Client: The target is a bacterial winged helix-turn-helix transcriptional regulator.

Target sequence: MPPKLDQTLAALADPTRRALLQRLAQKPHRASELATGFAISRPAICKHTRALKRAGLITARRRGREQIYELAPSGGAAIEELIGVLEQVGRFWDTALEAFKRYAENKH

Starting minibinder: SDDEDEEEKEKKAKKKARAAGKKFNAGVAKVLKEGGDDPKEEIAELGKEFLKDFGEIAKKHPKEVVEVLEEYAKESKEEYGDTRDLAKDFLNQ

Structure prediction before any mutation:
């Protein structure tokens, strides 16, 4: 099932989850490595990785007693789609503001 | 009397403008939640409806419309800007 845009947006809204994604884009990581690197608890890492998994941005596999997390094959495409939508919304507001400022100046 | 009514008309204009902005944002949120075949086209249609509503208000209250647009442009950058920028950095790896 393809990830929905709101789930991708929600996953990326948190600075810790963004930093986690950047680490996982470079190489796979164990949960313990992520917890140590961010100086947060293992349960907090699990909460973040669960959100990233739900958004389809990362996958997990078990190796022994540890979860190993890595970037999902389709993770880049989901982020690309979200960026396009967010850019369109931002451009809409900027364009509308510019147009109505010009209109207001010409009325006065 | 008429001067006091003008201030009230300006407040009503801003209220209508903010209602139109809320409608647009709710539509964008729905597109993000539900998706669809063409989210960008759905957002473009929402934008056309918004511009029609705002254009009518701007005919009599152009300064009030600009003030409301400044609020929404700023809020959009605050809400989505950091996420968009960091997502772009993610893709450039």
């Amino acid at each position: 099932m393809p990830p929905k845009l709101d789930q991708t947006l929600a996953a990326l809204a948190d600075p810790t989850r963004r930093a986690l994604l950047q680490r996982l884009a470079q190489k796979p990581h164990r949960a313990s490595e992520l917890a140590t690197g961010f100086a947060i608890s293992r349960p907090a890492i699990c909460k973040h990785t669960r959100a990233l998994k739900r958004a389809g941005l990362i996958t997990a596999r078990r190796r022994g007693r540890e979860q190993i997390y890595e970037l999902a094959p389709s993770g880049g495409a989901a982020i690309e789609e979200l960026i396009g939508v967010l850019e369109q919304v931002g451009r809409f507001w900027d364009t509308a503001l510019e147009a109505f400022k010009r209109y207001a100046e010409n009325k006065h | 009397s008429d001067d006091e009514d003008e201030e009230e008309k300006e407040k009503k204009a801003k209220k209508k403008a903010r209602a139109a902005g809320k409608k647009f944002n709710a539509g964008v949120a729905k597109v993000l939640k539900e998706g669809g075949d063409d989210p960008k086209e759905e957002i473009a249609e929402l934008g056309k409806e918004f511009l029609k509503d705002f254009g009518e208000i701007a005919k009599k209250h152009p300064k009030e419309v600009v003030e409301v647009l400044e609020e929404y442009a700023k809020e959009s950058k605050e809400e989505y800007g950091d996420t968009r920028d960091l997502a772009k950095d993610f893709l450039n790896q």

Consultant: All structures and binding effects here are computed, not measured.

Client: The first mutant is Phe54Ala, in binder helix 2, where the phenylalanine rests against target Phe100. What happens?

Consultant: Predicted binding is improved, and this becomes the parent. Alanine still touches Phe100, and binder Ala73 now meets target Trp93. The large ring may have kept the helices from settling against the target.

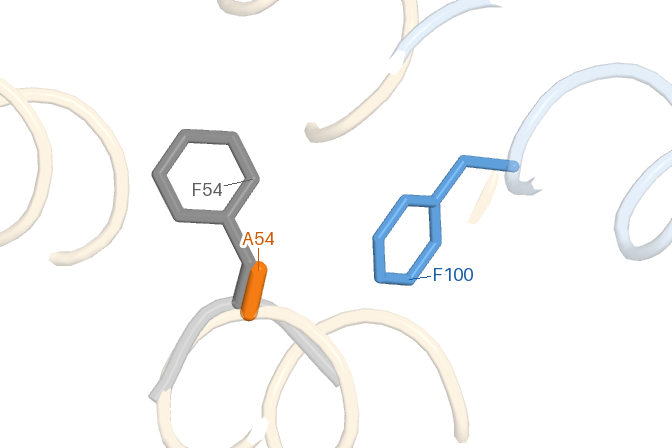
Phe54Ala beside target Phe100, with the old side chain gray, the new one orange and target residues blue. In every panel, a dashed line is a polar contact in that particular model; only those that persist from model to model count as bonds in the text.

Client: Lys60, also in helix 2, grazes target Lys107. What about Lys60Arg?

Consultant: It is predicted to be neutral, so the parent stays. Arginine keeps the positive charge and finds no lasting contact with the target.

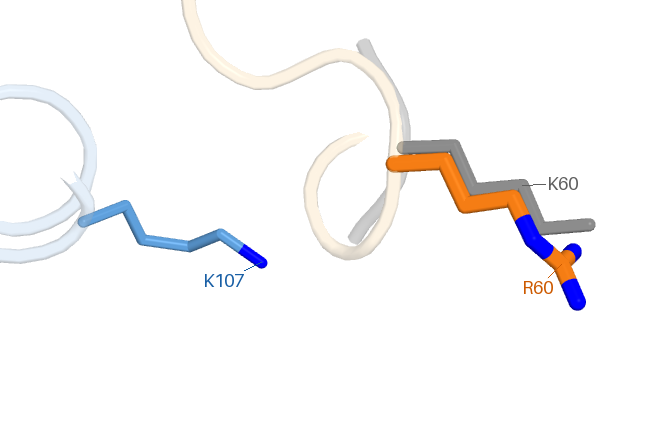
Lys60Arg near target Lys107.

Client: And Gly47Leu? That helix 2 glycine only brushes target Phe92.

Consultant: This mutant is expected to be a weaker binder and is dropped. Leucine packs against Phe92, while target Trp93 trades binder Ala73 for Ser76, and binder Arg84 reaches target Leu86. The added bulk probably shifts an already close fit.

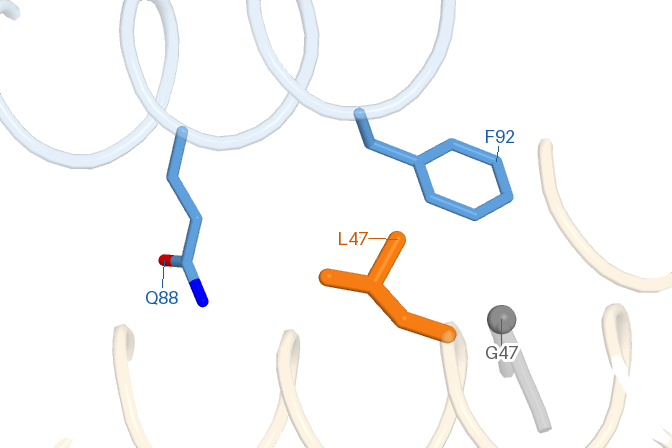
Gly47Leu with target Gln88 and Phe92.

Client: Next, Phe50Tyr comes with Phe90Trp. Phe50, in helix 2, touches target Phe92 and Trp93; Phe90, in helix 3, sits among target Leu21, Ala25, Leu71 and Ile79.

Consultant: Predicted binding is unchanged, and neither is kept. Tyr50 retains the same partners. Trp90 hydrogen-bonds to the target's Leu21 backbone, and its packing shifts from Leu21 to take in Gln22 and Gly76. Both sites seem to accept another aromatic.

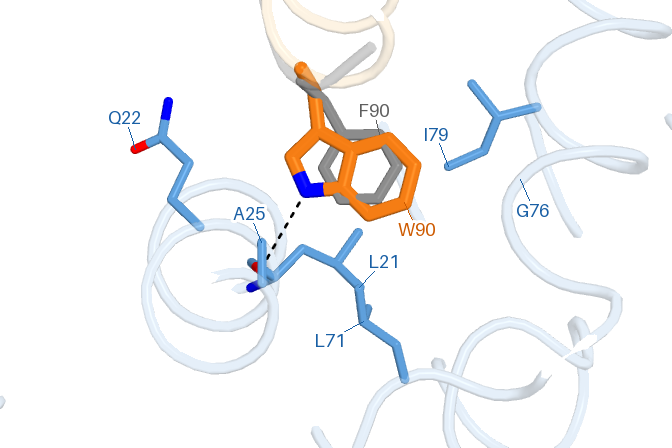
Phe90Trp among target Leu21, Gln22, Ala25, Leu71, Gly76 and Ile79.

Client: Tyr72 in helix 3 leans on target Trp93. How does Tyr72Val fare?

Consultant: It scores level with the parent, which stays. Valine still reaches Trp93, so a ring appears unnecessary. Binder Leu32, Leu69 and Phe90 lose some packing, while Arg84 gains some.

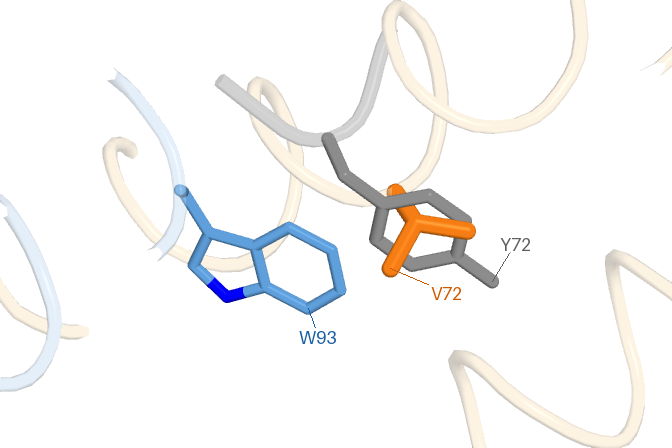
Tyr72Val beside target Trp93.

Client: What if Lys60Arg, by target Lys107, is combined with Phe90Trp, in the target's Leu21 and Ile79 pocket?

Consultant: The pair is predicted to be neutral and is set aside. Arg60 only skims Lys107, and Trp90 again bonds to the Leu21 backbone. The salt bridge from binder Glu70 to target Lys101 is lost.

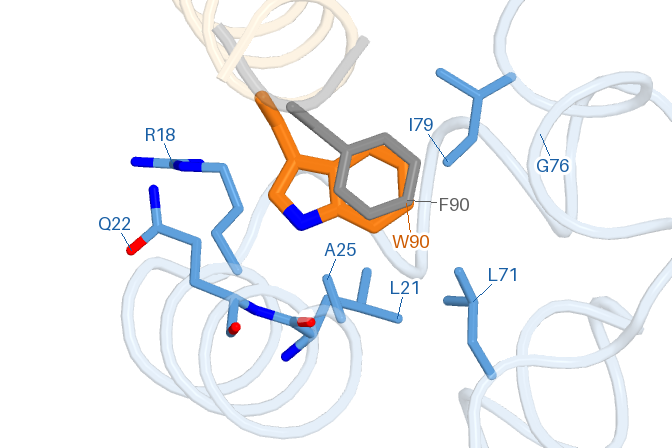
Phe90Trp with surrounding target residues, including Leu21, Gln22, Ala25, Leu71 and Ile79.

Client: Tyr80Phe removes a hydroxyl from a helix 3 ring that contacts target Leu9 and Leu86. Does that matter?

Consultant: There is no predicted gain or loss, so tyrosine stays. Phenylalanine touches the same leucines, suggesting that the hydroxyl adds little.

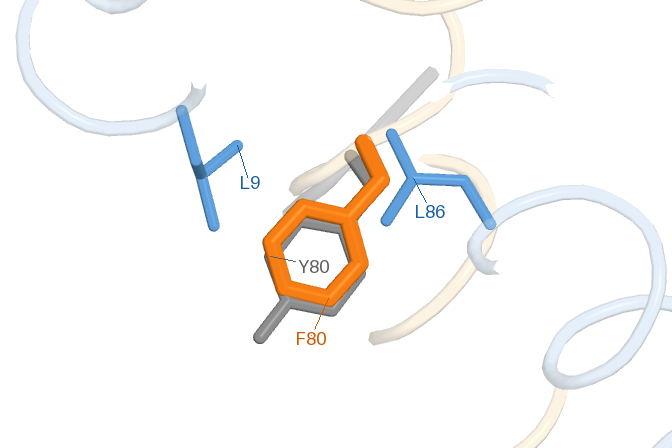
Tyr80Phe with target Leu9 and Leu86.

Client: Lys88 in helix 3 lies against target Ile83 and forms a salt bridge with target Glu87. What does Lys88Asn do?

Consultant: It leaves predicted binding unchanged and is not kept. Asparagine gives up the packing and salt bridge but hydrogen-bonds to Glu87, and binder Arg84 picks up target Leu86, which may compensate.

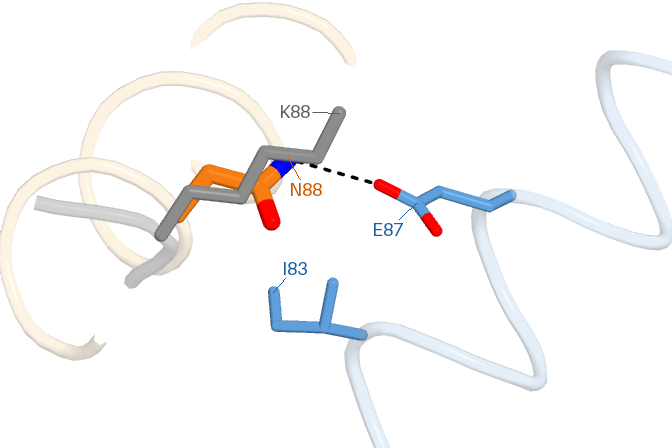
Lys88Asn with target Ile83 and Glu87.

Client: Val28Leu and Leu32Met come together in helix 1. Val28 touches target Val89; Leu32 touches target Leu5 and Asp6, with a backbone hydrogen bond to Asp6.

Consultant: This mutant scores above the parent and replaces it. Leu28 stays on Val89, while Met32 extends to target Leu9 and bonds through its backbone to both Leu5 and Asp6. Longer hydrophobic side chains may fill this patch better, despite contacts lost at binder Ile43, Glu70 and Phe90. This mutant alone cannot tell us which mutation matters.

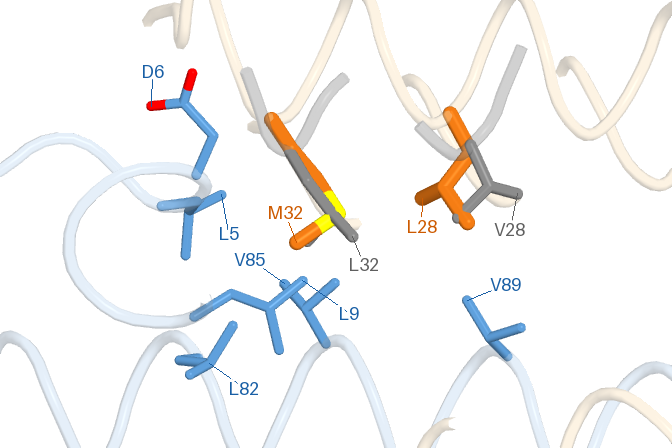
Val28Leu and Leu32Met with target Leu5, Asp6, Leu9, Leu82, Val85 and Val89.

Client: Back at binder Tyr72, against target Trp93, what about Tyr72Trp?

Consultant: Predicted binding holds steady, and the parent stays. Tryptophan contacts Trp93 as tyrosine and valine do, so size seems to matter little here.

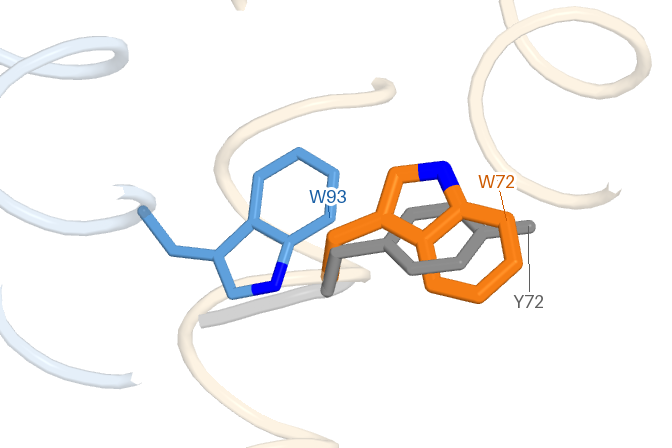
Tyr72Trp beside target Trp93.

Client: The binder's own Leu86, in helix 3, rests on target Arg18. How does Leu86Ile compare?

Consultant: It scores about the same as the parent and is not adopted. Isoleucine also rests on Arg18; rebranching a side chain of equal size apparently adds nothing.

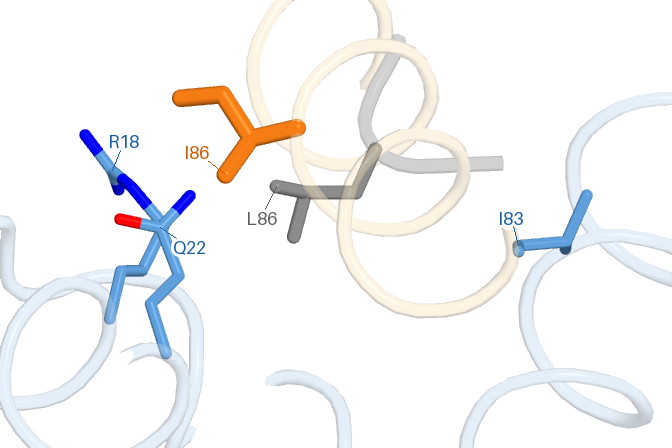
Leu86Ile with target Arg18, Gln22 and Ile83.

Client: Asp89 in helix 3 hydrogen-bonds to target Gln22. And Asp89Thr?

Consultant: The mutation is predicted to be neutral, so aspartate remains. Threonine loses the bond and hardly reaches Gln22. That bond may be worth little because water can satisfy the same groups.

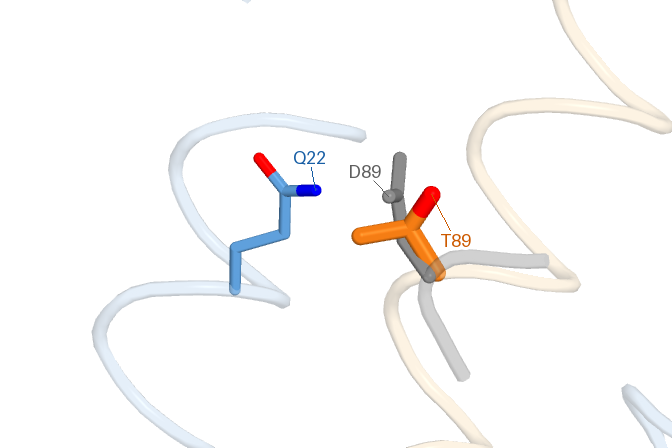
Asp89Thr near target Gln22.

Client: Lys33 in helix 1 lies against target Asp6. What does Lys33Arg give?

Consultant: No change in predicted binding, and lysine stays. Arginine makes similar contact with Asp6, as its shared charge and long chain might suggest. Elsewhere, binder Leu91 touches target Gly76.

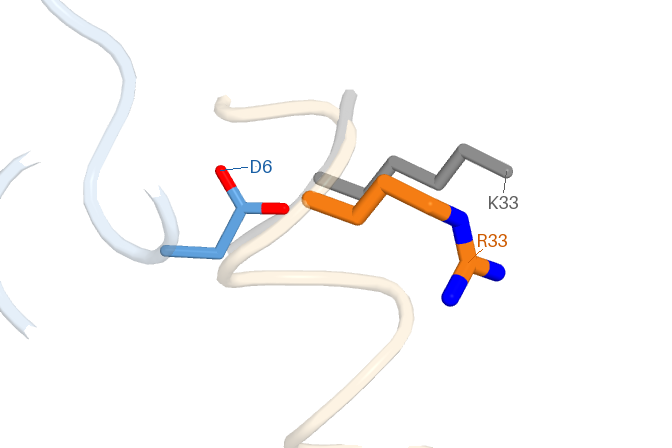
Lys33Arg beside target Asp6.

Client: What about Phe24Tyr, where helix 1 meets target Phe92 and Trp93?

Consultant: It scores alongside the parent and is left out. Tyrosine keeps both aromatic partners, and its hydroxyl finds no hydrogen bond on the target.

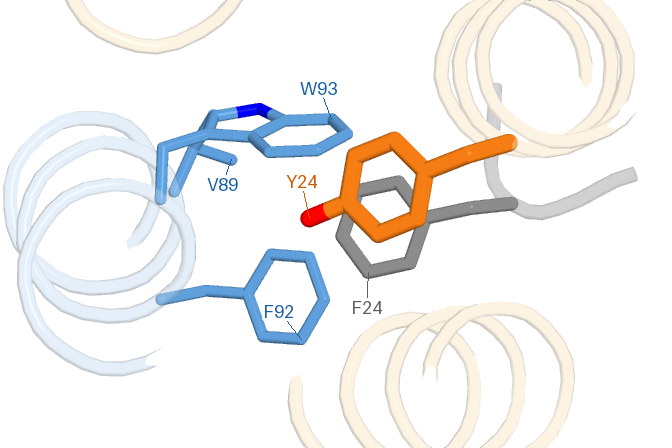
Phe24Tyr with target Val89, Phe92 and Trp93.

Client: Returning to binder Leu86, on target Arg18, how does Leu86Phe fare?

Consultant: This mutant is expected to be a much stronger binder and becomes the parent. The ring spans target Leu12, Arg18 and Gln22. Binder Thr83 now hydrogen-bonds to Arg18, and binder Ser76 and Phe90 regain target Trp93 and Leu71, respectively. A broad, flat ring probably covers surface that neither leucine nor isoleucine can reach.

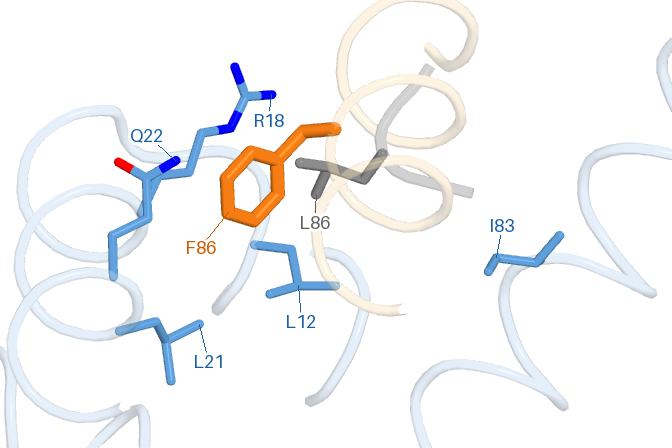
Leu86Phe with target Leu12, Arg18, Leu21, Gln22 and Ile83.

Client: Lys63, early in helix 3, has no consistent partner on the target. What about Lys63Tyr?

Consultant: Predicted binding is unchanged, so the parent stands. Tyrosine touches target Ala104 and hydrogen-bonds to its backbone. The contacts do not explain why this brings no benefit.

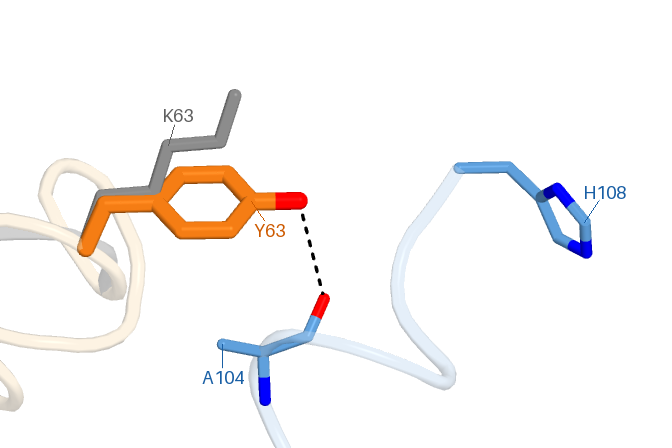
Lys63Tyr near target Ala104 and His108.

Client: Lys33Asp reverses the charge of the binder lysine touching target Asp6. What follows?

Consultant: It is predicted to be neutral and is not carried forward. The aspartate sits close to the like-charged Asp6, yet lysine, arginine and aspartate all fare alike. Solvent may screen the charges here.

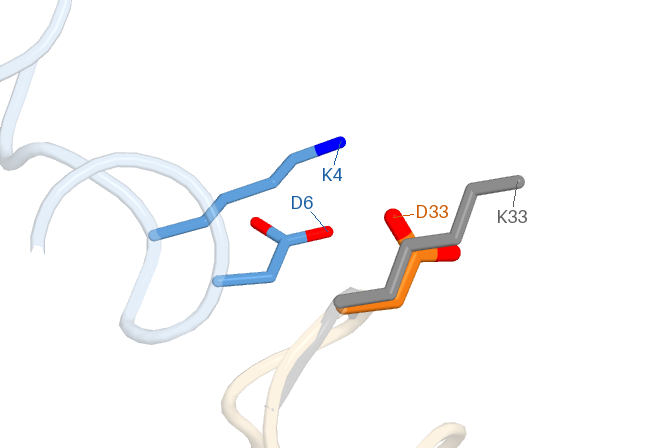
Lys33Asp near target Lys4 and Asp6.

Client: Met32Leu restores the starting residue in helix 1, where methionine contacts target Leu5, Asp6 and Leu9. What is the effect?

Consultant: The mutant scores level with the parent, so methionine stays. Leucine keeps the backbone hydrogen bonds but loses Leu9, while binder Ile43 regains target Val89. Methionine thus seems dispensable, pointing to Val28Leu for the earlier predicted gain, although the parent has since acquired Phe86.

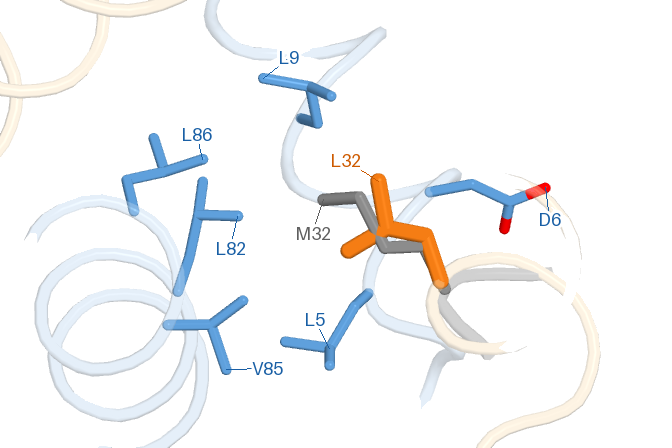
Met32Leu with target Leu5, Asp6, Leu9, Leu82, Val85 and Leu86.

Client: And that same Met32Leu together with Ile43Leu? Ile43, in helix 2, touches target Val85 and Gln88.

Consultant: Predicted binding is again unchanged, and neither is kept. Leu32 loses target Leu9 as before, while Leu43 keeps its partners and adds target Val89. Similar hydrophobic side chains appear interchangeable at both positions.

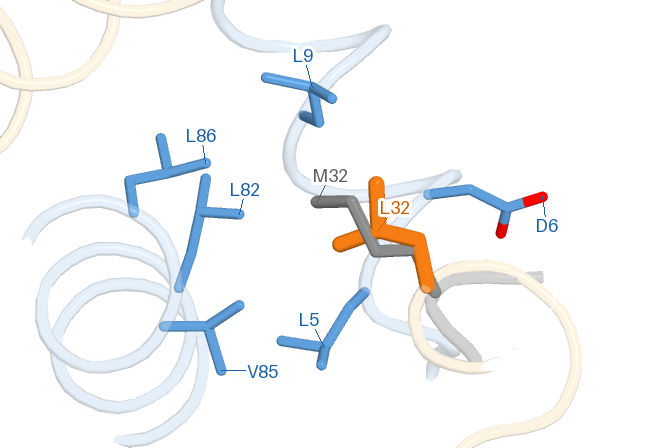
Met32Leu in the double mutant, with target Leu5, Asp6, Leu9, Leu82, Val85 and Leu86.

Client: Which design is best overall?

Consultant: The one carrying Val28Leu, Leu32Met, Phe54Ala and Leu86Phe. It is expected to be a far stronger binder than the starting design, and its interface is predicted with confidence.

Final sequence: SDDEDEEEKEKKAKKKARAAGKKFNAGLAKVMKEGGDDPKEEIAELGKEFLKDAGEIAKKHPKEVVEVLEEYAKESKEEYGDTRDFAKDFLNQ

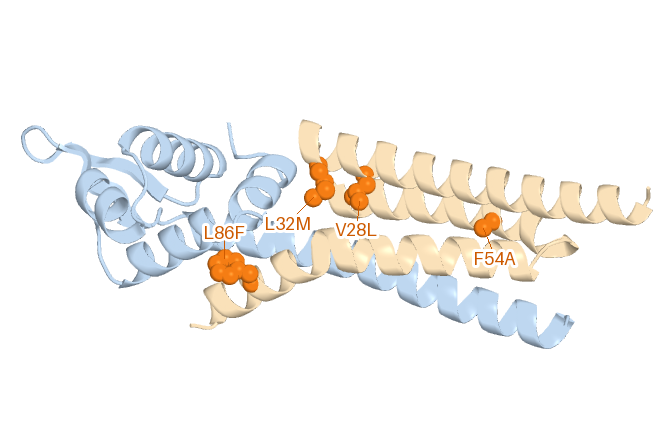
The final complex, with the target pale blue, the binder pale orange and side chains that differ from the start as orange spheres.

Client: So what does this target want from a binder?

Consultant: The predictions favor hydrophobic side chains sized to each site: an aromatic ring at binder position 86, against target Leu12, Arg18 and Gln22; a small residue at 54, facing target Phe100; and probably leucine at 28, on target Val89.

The modelled interface also rests on binder aromatics at 24 and 50 against target Phe92 and Trp93, at 80 against target Leu9 and Leu86, and at 90 in the target's Leu21 and Ile79 pocket, though only other aromatics are compared there. Binder Leu69, never varied, lies along target Trp93 to Phe100, and either methionine or leucine suits position 32.

The predictions disfavor bulk where helix 2 runs close to the target, as with leucine at 47 or phenylalanine at 54. They give little reason to pursue charge changes at 33 or 88, or extra hydrogen bonds at 63 or 90.